# Pairs of replacements in a nanobody against an MmcQ/YjbR family protein

The nanobody covered a surface of strands, loops and a short stretch of helix on its target, an MmcQ/YjbR family DNA-binding protein from Microbacteriaceae. Aromatic rings lay there among lysines and histidines. All structures and outcomes here were computed, and binding was never measured.

Target sequence: MDDGVVERFLEGLAGAGAGFPFGEGTRVWKVGGKVFALETERFGRPVVSVKALPENVVHVVAGVDGIAPGYHLNKKHWVTVDAGGIVEPGLVLELIEESHAIVVASLPRRLRLTLDGTATGSLNGDR

Starting nanobody: EVQLVESGGGVVQPGGSLRLSCAASGFSFTIINGYWYRQAAGIERELIASIDTDGKTKYVDSVKGRFTISRDNSENTMYLQMNSLRAEDTGLYYCAALISDRETHNLSEYWGQGTLVTVSS

A model of the two together, with the target as the first chain:
């Protein structure tokens, strides 16, 4: 999958903002001040770590080559996904979108309502 | 919410040692990764050391062999042992952490306010 496709998809999610707070080529995507995706490299390959529902973590890790339990993250709630061509591109984007939705659902109601009122595009920044 | 507080900064002669501490406090959290940054006057903040959940460490070349990052999970505290200090190590030292909320498992980064290290020649 083209790196530009994943980045453009991430940029289009409601309230999504990115930065490199830790340096060293790890891009951190946040919504409402919470991380929903971490882009980095492992063994020369692009990977993205995303939040997932625990039952989906079990299913995708067991059933999809290129998906592993979250690298250095809670392994019941996070997965690390190869974004360099091993995992079907549509599945990569679907997992990113689901992570964004899970994190949004965990935000205070006031923030969630602000995101719901915006189709795509910038909302107030990190709070 | 989590708060990070650094301590241990001060004035030291070249060749000396300092140990920095970064204590995390708050409710229902787990430290995933810990980091130390430094910022010299007029220079961008630089990541110098990191430690992950398993205790695996990484360092920039300029501090390898002289600085050691460590963590004590029972005390929610990270450390930076700085040995063989040089004038160029002078700067403001920040700790940072990637922290998981134990209830939601959401991740956030937190930063300390910094502690000053001065290596006087």
């Amino acid at each position: 999958m083209d790196d530009g496709v994943v980045e453009r998809f991430l940029e289009g999610l409601a309230g999504a903002g990115a930065g490199f707070p830790f340096g060293e080529g790890t891009r951190v995507w946040k919504v409402g001040g919470k991380v929903f995706a971490l882009e980095t490299e492992r063994f020369g390959r692009p990977v993205v770590s995303v939040k997932a529902l625990p039952e989906n973590v079990v299913h995708v890790v067991a059933g999809v080559d290129g998906i592993a339990p979250g690298y250095h993250l809670n392994k019941k709630h996070w997965v690390t996904v190869d974004a360099g061509g091993i995992v079907e591109p549509g599945l990569v984007l679907e997992l990113i979108e689901e992570s964004h939705a899970i994190v949004v659902a965990s935000l205070p109601r006031r923030l969630r309502l602000t995101l719901d009122g915006t189709a795509t595009g910038s909302l107030n920044g990190d709070r | 919410e989590v708060q990070l507080v650094e301590s241990g900064g001060g004035v030291v002669q070249p060749g000396g040692s300092l140990r920095l501490s970064c204590a995390a406090s708050g409710f229902s959290f787990t430290i995933i990764n810990g980091y130390w940054y430094r910022q010299a006057a007029g220079i961008e903040r630089e990541l110098i050391a990191s430690i992950d959940t398993d205790g695996k460490t990484k360092y920039v070349d300029s501090v390898k062999g002289r600085f050691t990052i460590s963590r004590d999970n029972s005390e929610n505290t990270m450390y930076l042992q700085m040995n063989s200090l040089r004038a160029e190590d002078t700067g403001l030292y920040y700790c940072a952490a990637l922290i998981s909320d134990r209830e939601t498992h959401n991740l956030s980064e937190y930063w300390g306010q910094g502690t000053l290290v001065t290596v006087s020649s």

Numbering is sequential along each chain and follows no antibody scheme.

At the start, the binder's third complementarity-determining region (CDR3) made most of the contacts. Its L107 paired backbones with target V35, while its neighbors reached target K30, K34, K51 and H77. On either side, binder Y35 rested against target F22, and binder D52 against target H72. Each variant was built from, and compared with, the best design so far, called the working design.

## D52H and K58Y

The variant with D52H and K58Y in CDR2 ranked lower than the start. Binder D52 had hydrogen-bonded to target H72, while binder K58 had no lasting contact. The variant could not be placed reliably, so crowding between the histidines was only a possible cause.

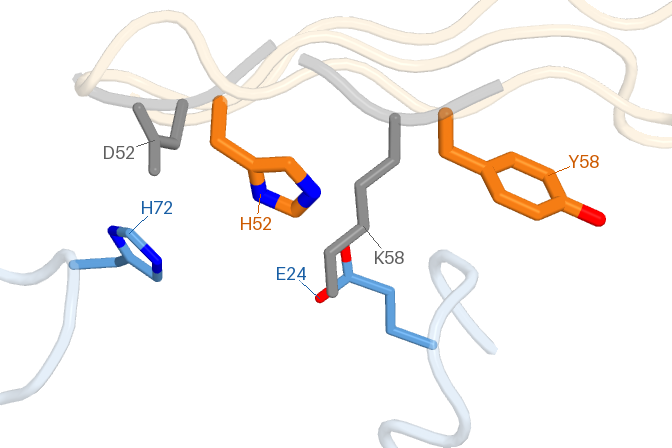
D52H and K58Y near target E24 and H72, with old side chains in gray, new ones in orange and target residues in blue. Here and below, any dashes link polar atoms that lie close in one sampled model; the text goes by what most predictions agree on, which may be fewer bonds.

## T53I and S100E

T53I in CDR2 and S100E in CDR3 were together predicted to be beneficial. Threonine had only grazed target H72, whereas isoleucine packed against it. Glutamate reached target N74 with a hydrogen bond that the shorter serine had lacked. Elsewhere, binder W111 met target F20, and binder L98 left target F22. Either replacement could have supplied the gain, and both entered the working design.

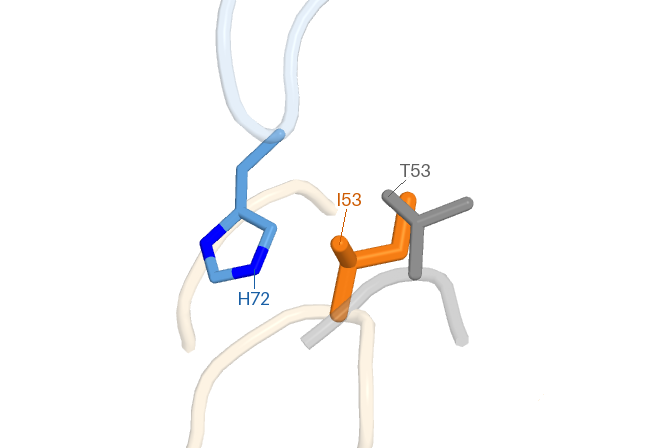
T53I beside target H72.

## E100L and E109Y

With E100L and E109Y in CDR3, the nanobody was predicted to bind far worse. The replacements removed the carboxylates that had hydrogen-bonded to target N74 and formed a salt bridge with target K30. That loss may have mattered, but no dependable pose emerged to show it.

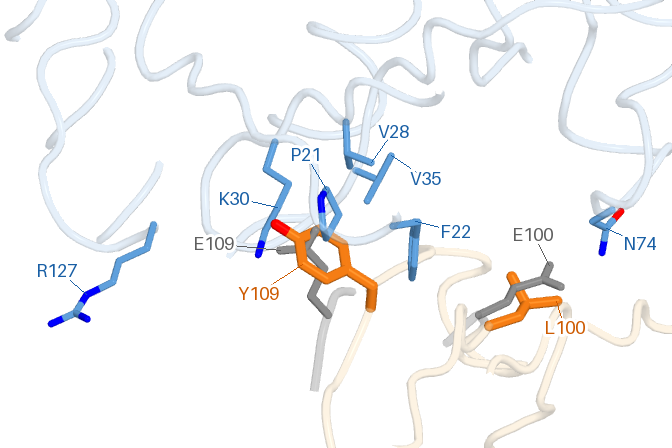
E100L and E109Y with target residues including F22, K30 and N74.

## D54T and E109W

Combining D54T in CDR2 with E109W was computed to be unfavorable. Threonine failed to keep the aspartate's hydrogen bond to target H72. Tryptophan lay against target P21 and F22 but gave up the salt bridge to target K30. The new packing apparently did not offset the losses.

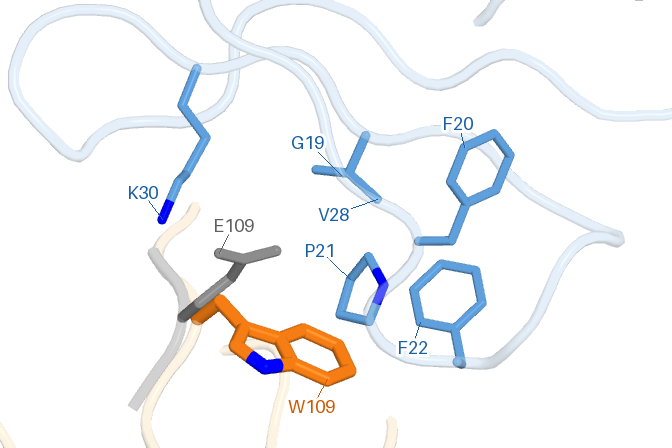
E109W among target F20, P21, F22 and K30.

## E100D and T104N

The CDR3 pair E100D and T104N scored below the working design. Aspartate, a carbon shorter than glutamate, scarcely reached target N74, and binder position 104 lost its backbone hydrogen bond to target K51. Hydrogen bonds to target K34 and S106 also disappeared, suggesting that even conservative replacements could shift this loop.

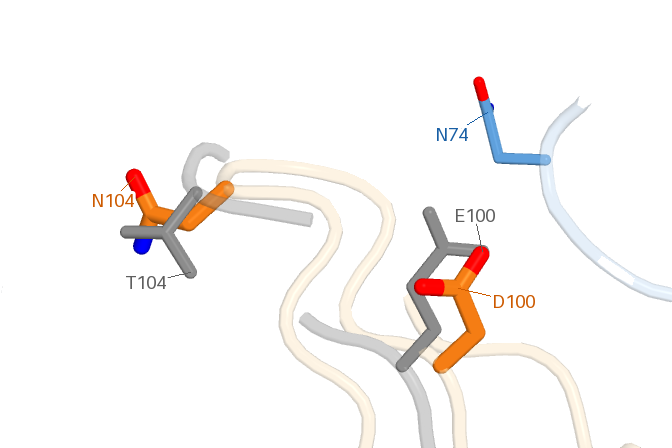
E100D and T104N with target N74.

## I32A and E109I

I32A in CDR1, paired with E109I, was predicted to be deleterious. Alanine lost a faint contact with target H72 and L73, and binder I53 stopped packing against that histidine. Binder I109 exchanged the salt bridge for nonpolar contact with target P21 and F22. The cost could not be assigned to either site alone.

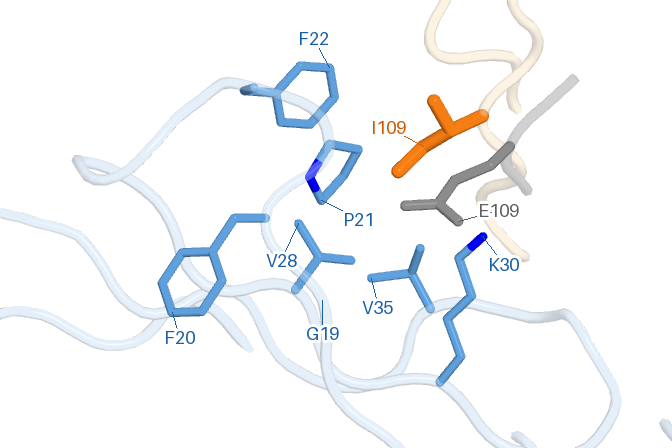
E109I near target P21, F22, K30 and V35.

## N106D and E109R

A variant carrying N106D and E109R in CDR3 ranked far lower. Binder N106 had hydrogen-bonded to target K51 and S106, and binder E109 had paired with target K30. Arginine might have been repelled by that last lysine, although the modelled complex was too uncertain to tell.

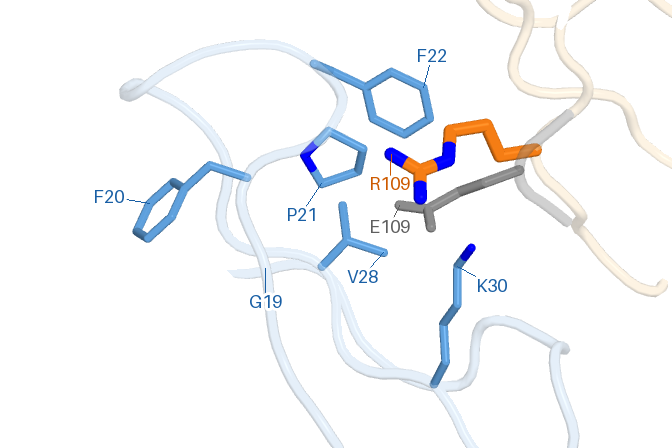
E109R with target F20, P21, F22 and K30.

## D54T and E100G

D54T together with E100G was predicted to bind worse. Neither new residue held a contact, so their predecessors' hydrogen bonds to target H72 and N74 were gone. A looser hold on that target loop was the likely explanation.

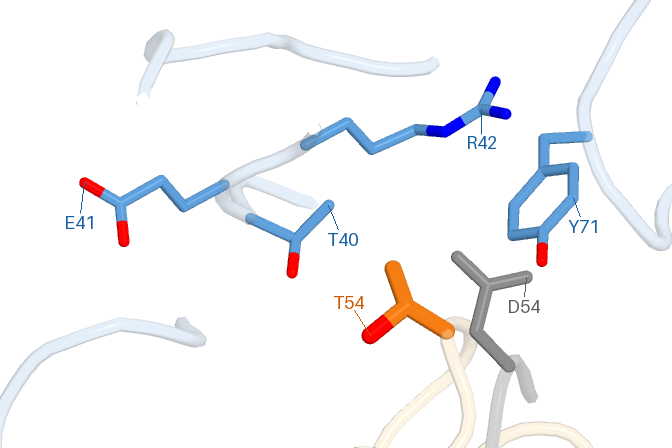
D54T with target T40, E41, R42 and Y71, the old binder superimposed on the new pose.

## S108A and E109I

The adjacent CDR3 replacements S108A and E109I scored above the working design. Alanine surrendered serine's hydrogen bond to target K34 and only brushed the surface. Isoleucine again settled against target P21 and F22, whose rings suit a branched hydrocarbon. Binder Y37 gained a hydrogen bond to the backbone of target P21, and binder L98 returned to target F22.

Since E109I had ranked lower alongside I32A, its partner evidently mattered. S108A and E109I were both carried forward.

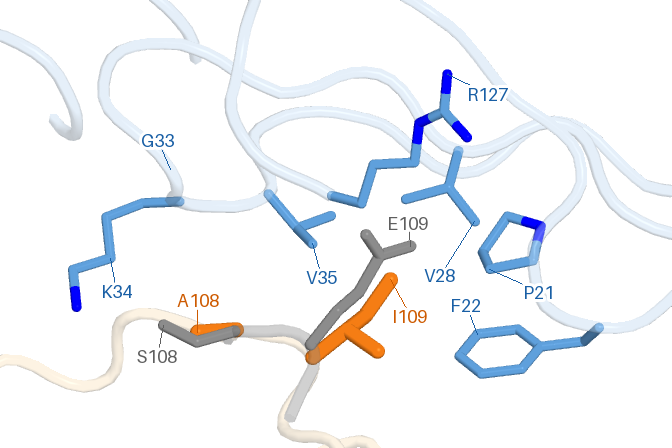
S108A and E109I beside target P21, F22, G33, K34 and V35.

## E100T and N106W

E100T with N106W was computed to be strongly unfavorable. Binder E100 had reached target N74, and binder N106 had fitted among target K34, K51 and S106. Threonine may have been too short and tryptophan too bulky, but the variant's position on the target was unresolved.

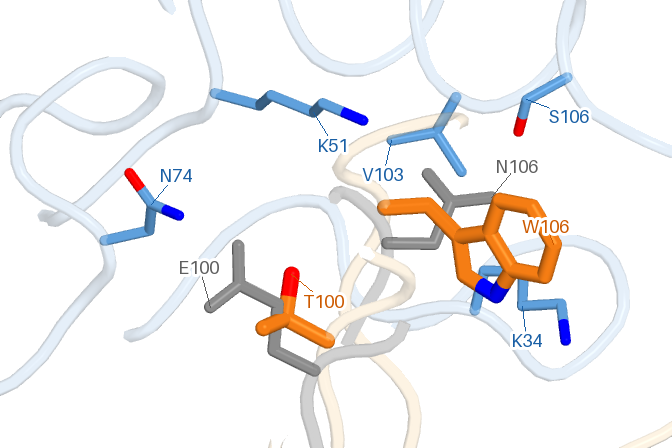
E100T and N106W with target K34, K51, N74, V103 and S106.

## E100N and N106W

Pairing E100N with N106W also scored far below the working design. Asparagine could in principle hydrogen-bond to target N74, yet again no trustworthy pose resulted. Suspicion fell on the shared tryptophan, though both variants had also removed binder E100.

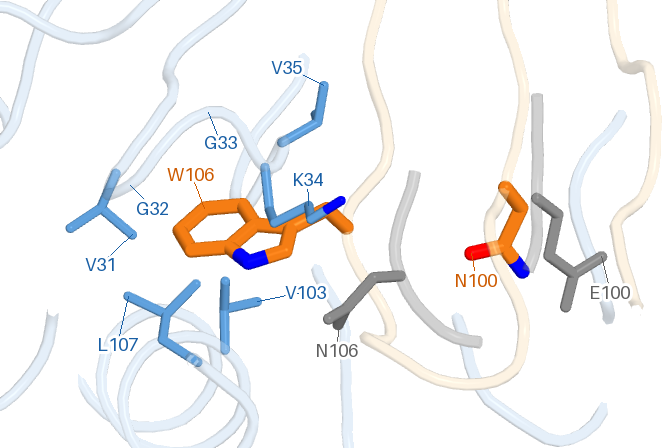
E100N and N106W with target K34, V35 and V103, the variant superimposed on the earlier design's pose.

## Y35R and A108W

Introducing Y35R in CDR1 and A108W in CDR3 gave a lower-ranking variant. Arginine still lay against target F22, and tryptophan added packing with target K34. However, binder Y37, D54 and H105 lost hydrogen bonds to the target, as though the new side chains had nudged the wider interface out of position.

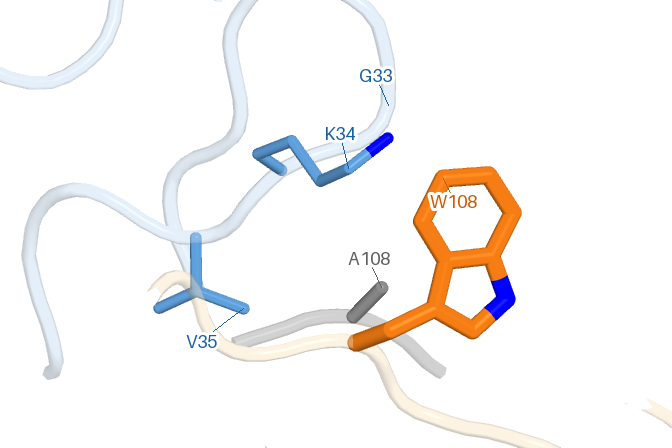
A108W next to target G33, K34 and V35.

## I32R and A108G

I32R plus A108G was predicted to be highly deleterious. Arginine hydrogen-bonded to the backbone of target H72 and L73, which isoleucine had merely skimmed, but binder I53 lost its packing and binder D54 its hydrogen bond with that histidine. Glycine dropped alanine's light contacts and may have loosened CDR3.

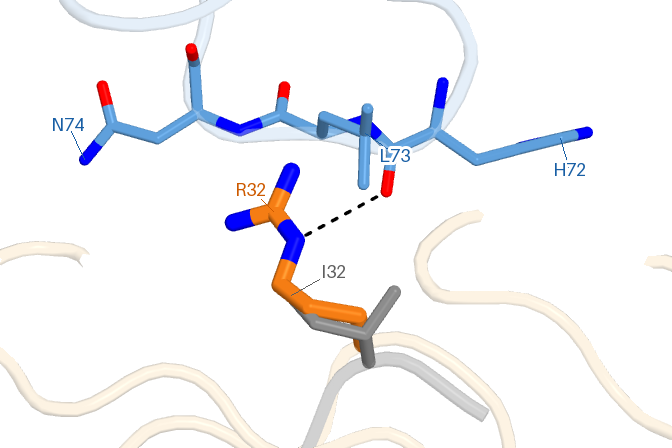
I32R alongside target H72, L73 and N74.

## Y35L and E100H

With Y35L and E100H, predicted binding was much worse. Leucine kept tyrosine's contact with target F22. Histidine packed against target L73, N74 and W78 and hydrogen-bonded to the asparagine's backbone, while binder N106 lost its bond to target S106. These contacts did not explain so large a drop.

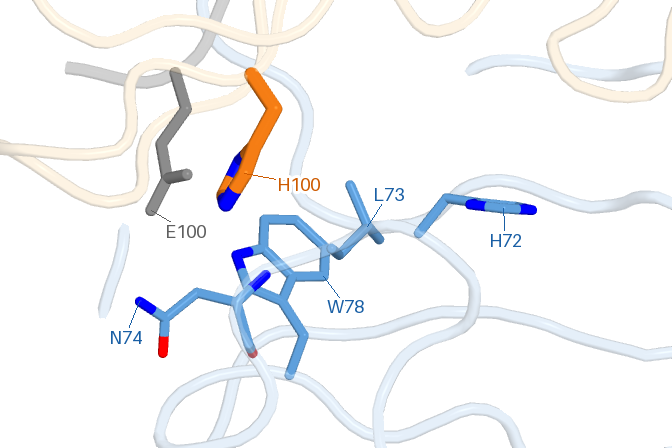
E100H among target H72, L73, N74 and W78.

## I32Y and N106D

The combination of I32Y and N106D ranked far below the working design. Binder I32 had sat lightly by target H72 and L73, and binder N106 by target K34 and K51. Lysines might seem good partners for aspartate, but neither variant containing N106D yielded a credible pose, leaving the cause open.

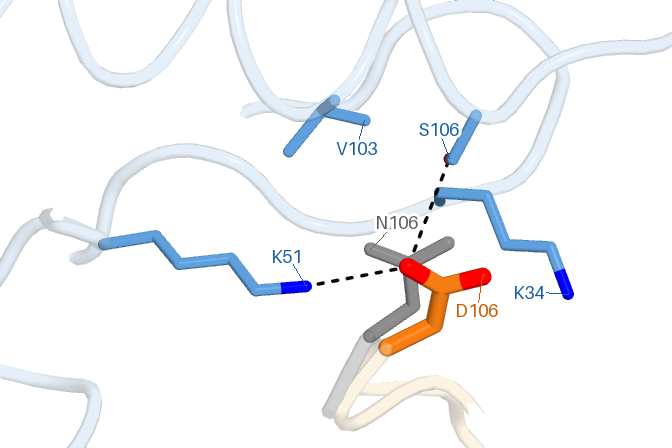
N106D amid target K34, K51, V103 and S106.

## D52S and K56D

D52S and K56D in CDR2 were computed to be favorable. Serine hydrogen-bonded to target H72, where the aspartate had by then only packed. Binder D56 also met that ring, which the lysine had not steadily touched. Binder D54 gained a salt bridge to target K75, perhaps helped by the removal of a nearby positive charge. Although binder H105 lost hydrogen bonds to target N74 and W78, both replacements were kept.

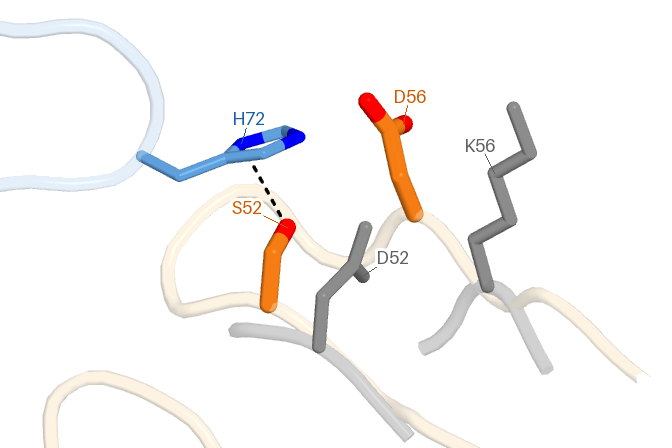
D52S and K56D around target H72.

## T53I, S100E, S108A, E109I, D52S and K56D together

The best design carried these six replacements and ranked far higher than the start. Its interface was predicted with moderate confidence.

Final nanobody: EVQLVESGGGVVQPGGSLRLSCAASGFSFTIINGYWYRQAAGIERELIASISIDGDTKYVDSVKGRFTISRDNSENTMYLQMNSLRAEDTGLYYCAALIEDRETHNLAIYWGQGTLVTVSS

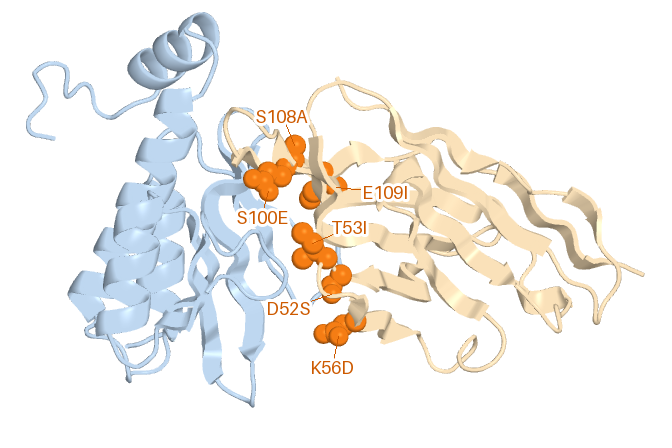
The whole final complex, with the target in pale blue, the binder in pale orange and side chains that differ from the start as orange spheres.

## What the predictions favored

Because replacements came in pairs, preferences at single positions remained inferences. Around target H72, the predictions favored a close-fitting CDR2, with a small hydroxyl at 52, a branched hydrophobic residue at 53, and aspartates at 54 and 56. Target P21 and F22 were best served by binder Y35, Y37 and a nonpolar I109, with alanine at 108.

CDR3 carried the center of the interface. The preferred loop had a glutamate at 100, long enough to reach target N74, and kept binder T104 and H105 by target K51 and H77. It placed a compact, neutral amide at 106 and a leucine at 107 against target V35 and W78.

The pairs to avoid were those that replaced binder I32, Y35, D54 or E100, put aspartate or tryptophan at 106, glycine or tryptophan at 108, or an aromatic residue or arginine at 109. Extra local contacts did not by themselves mean better predicted binding.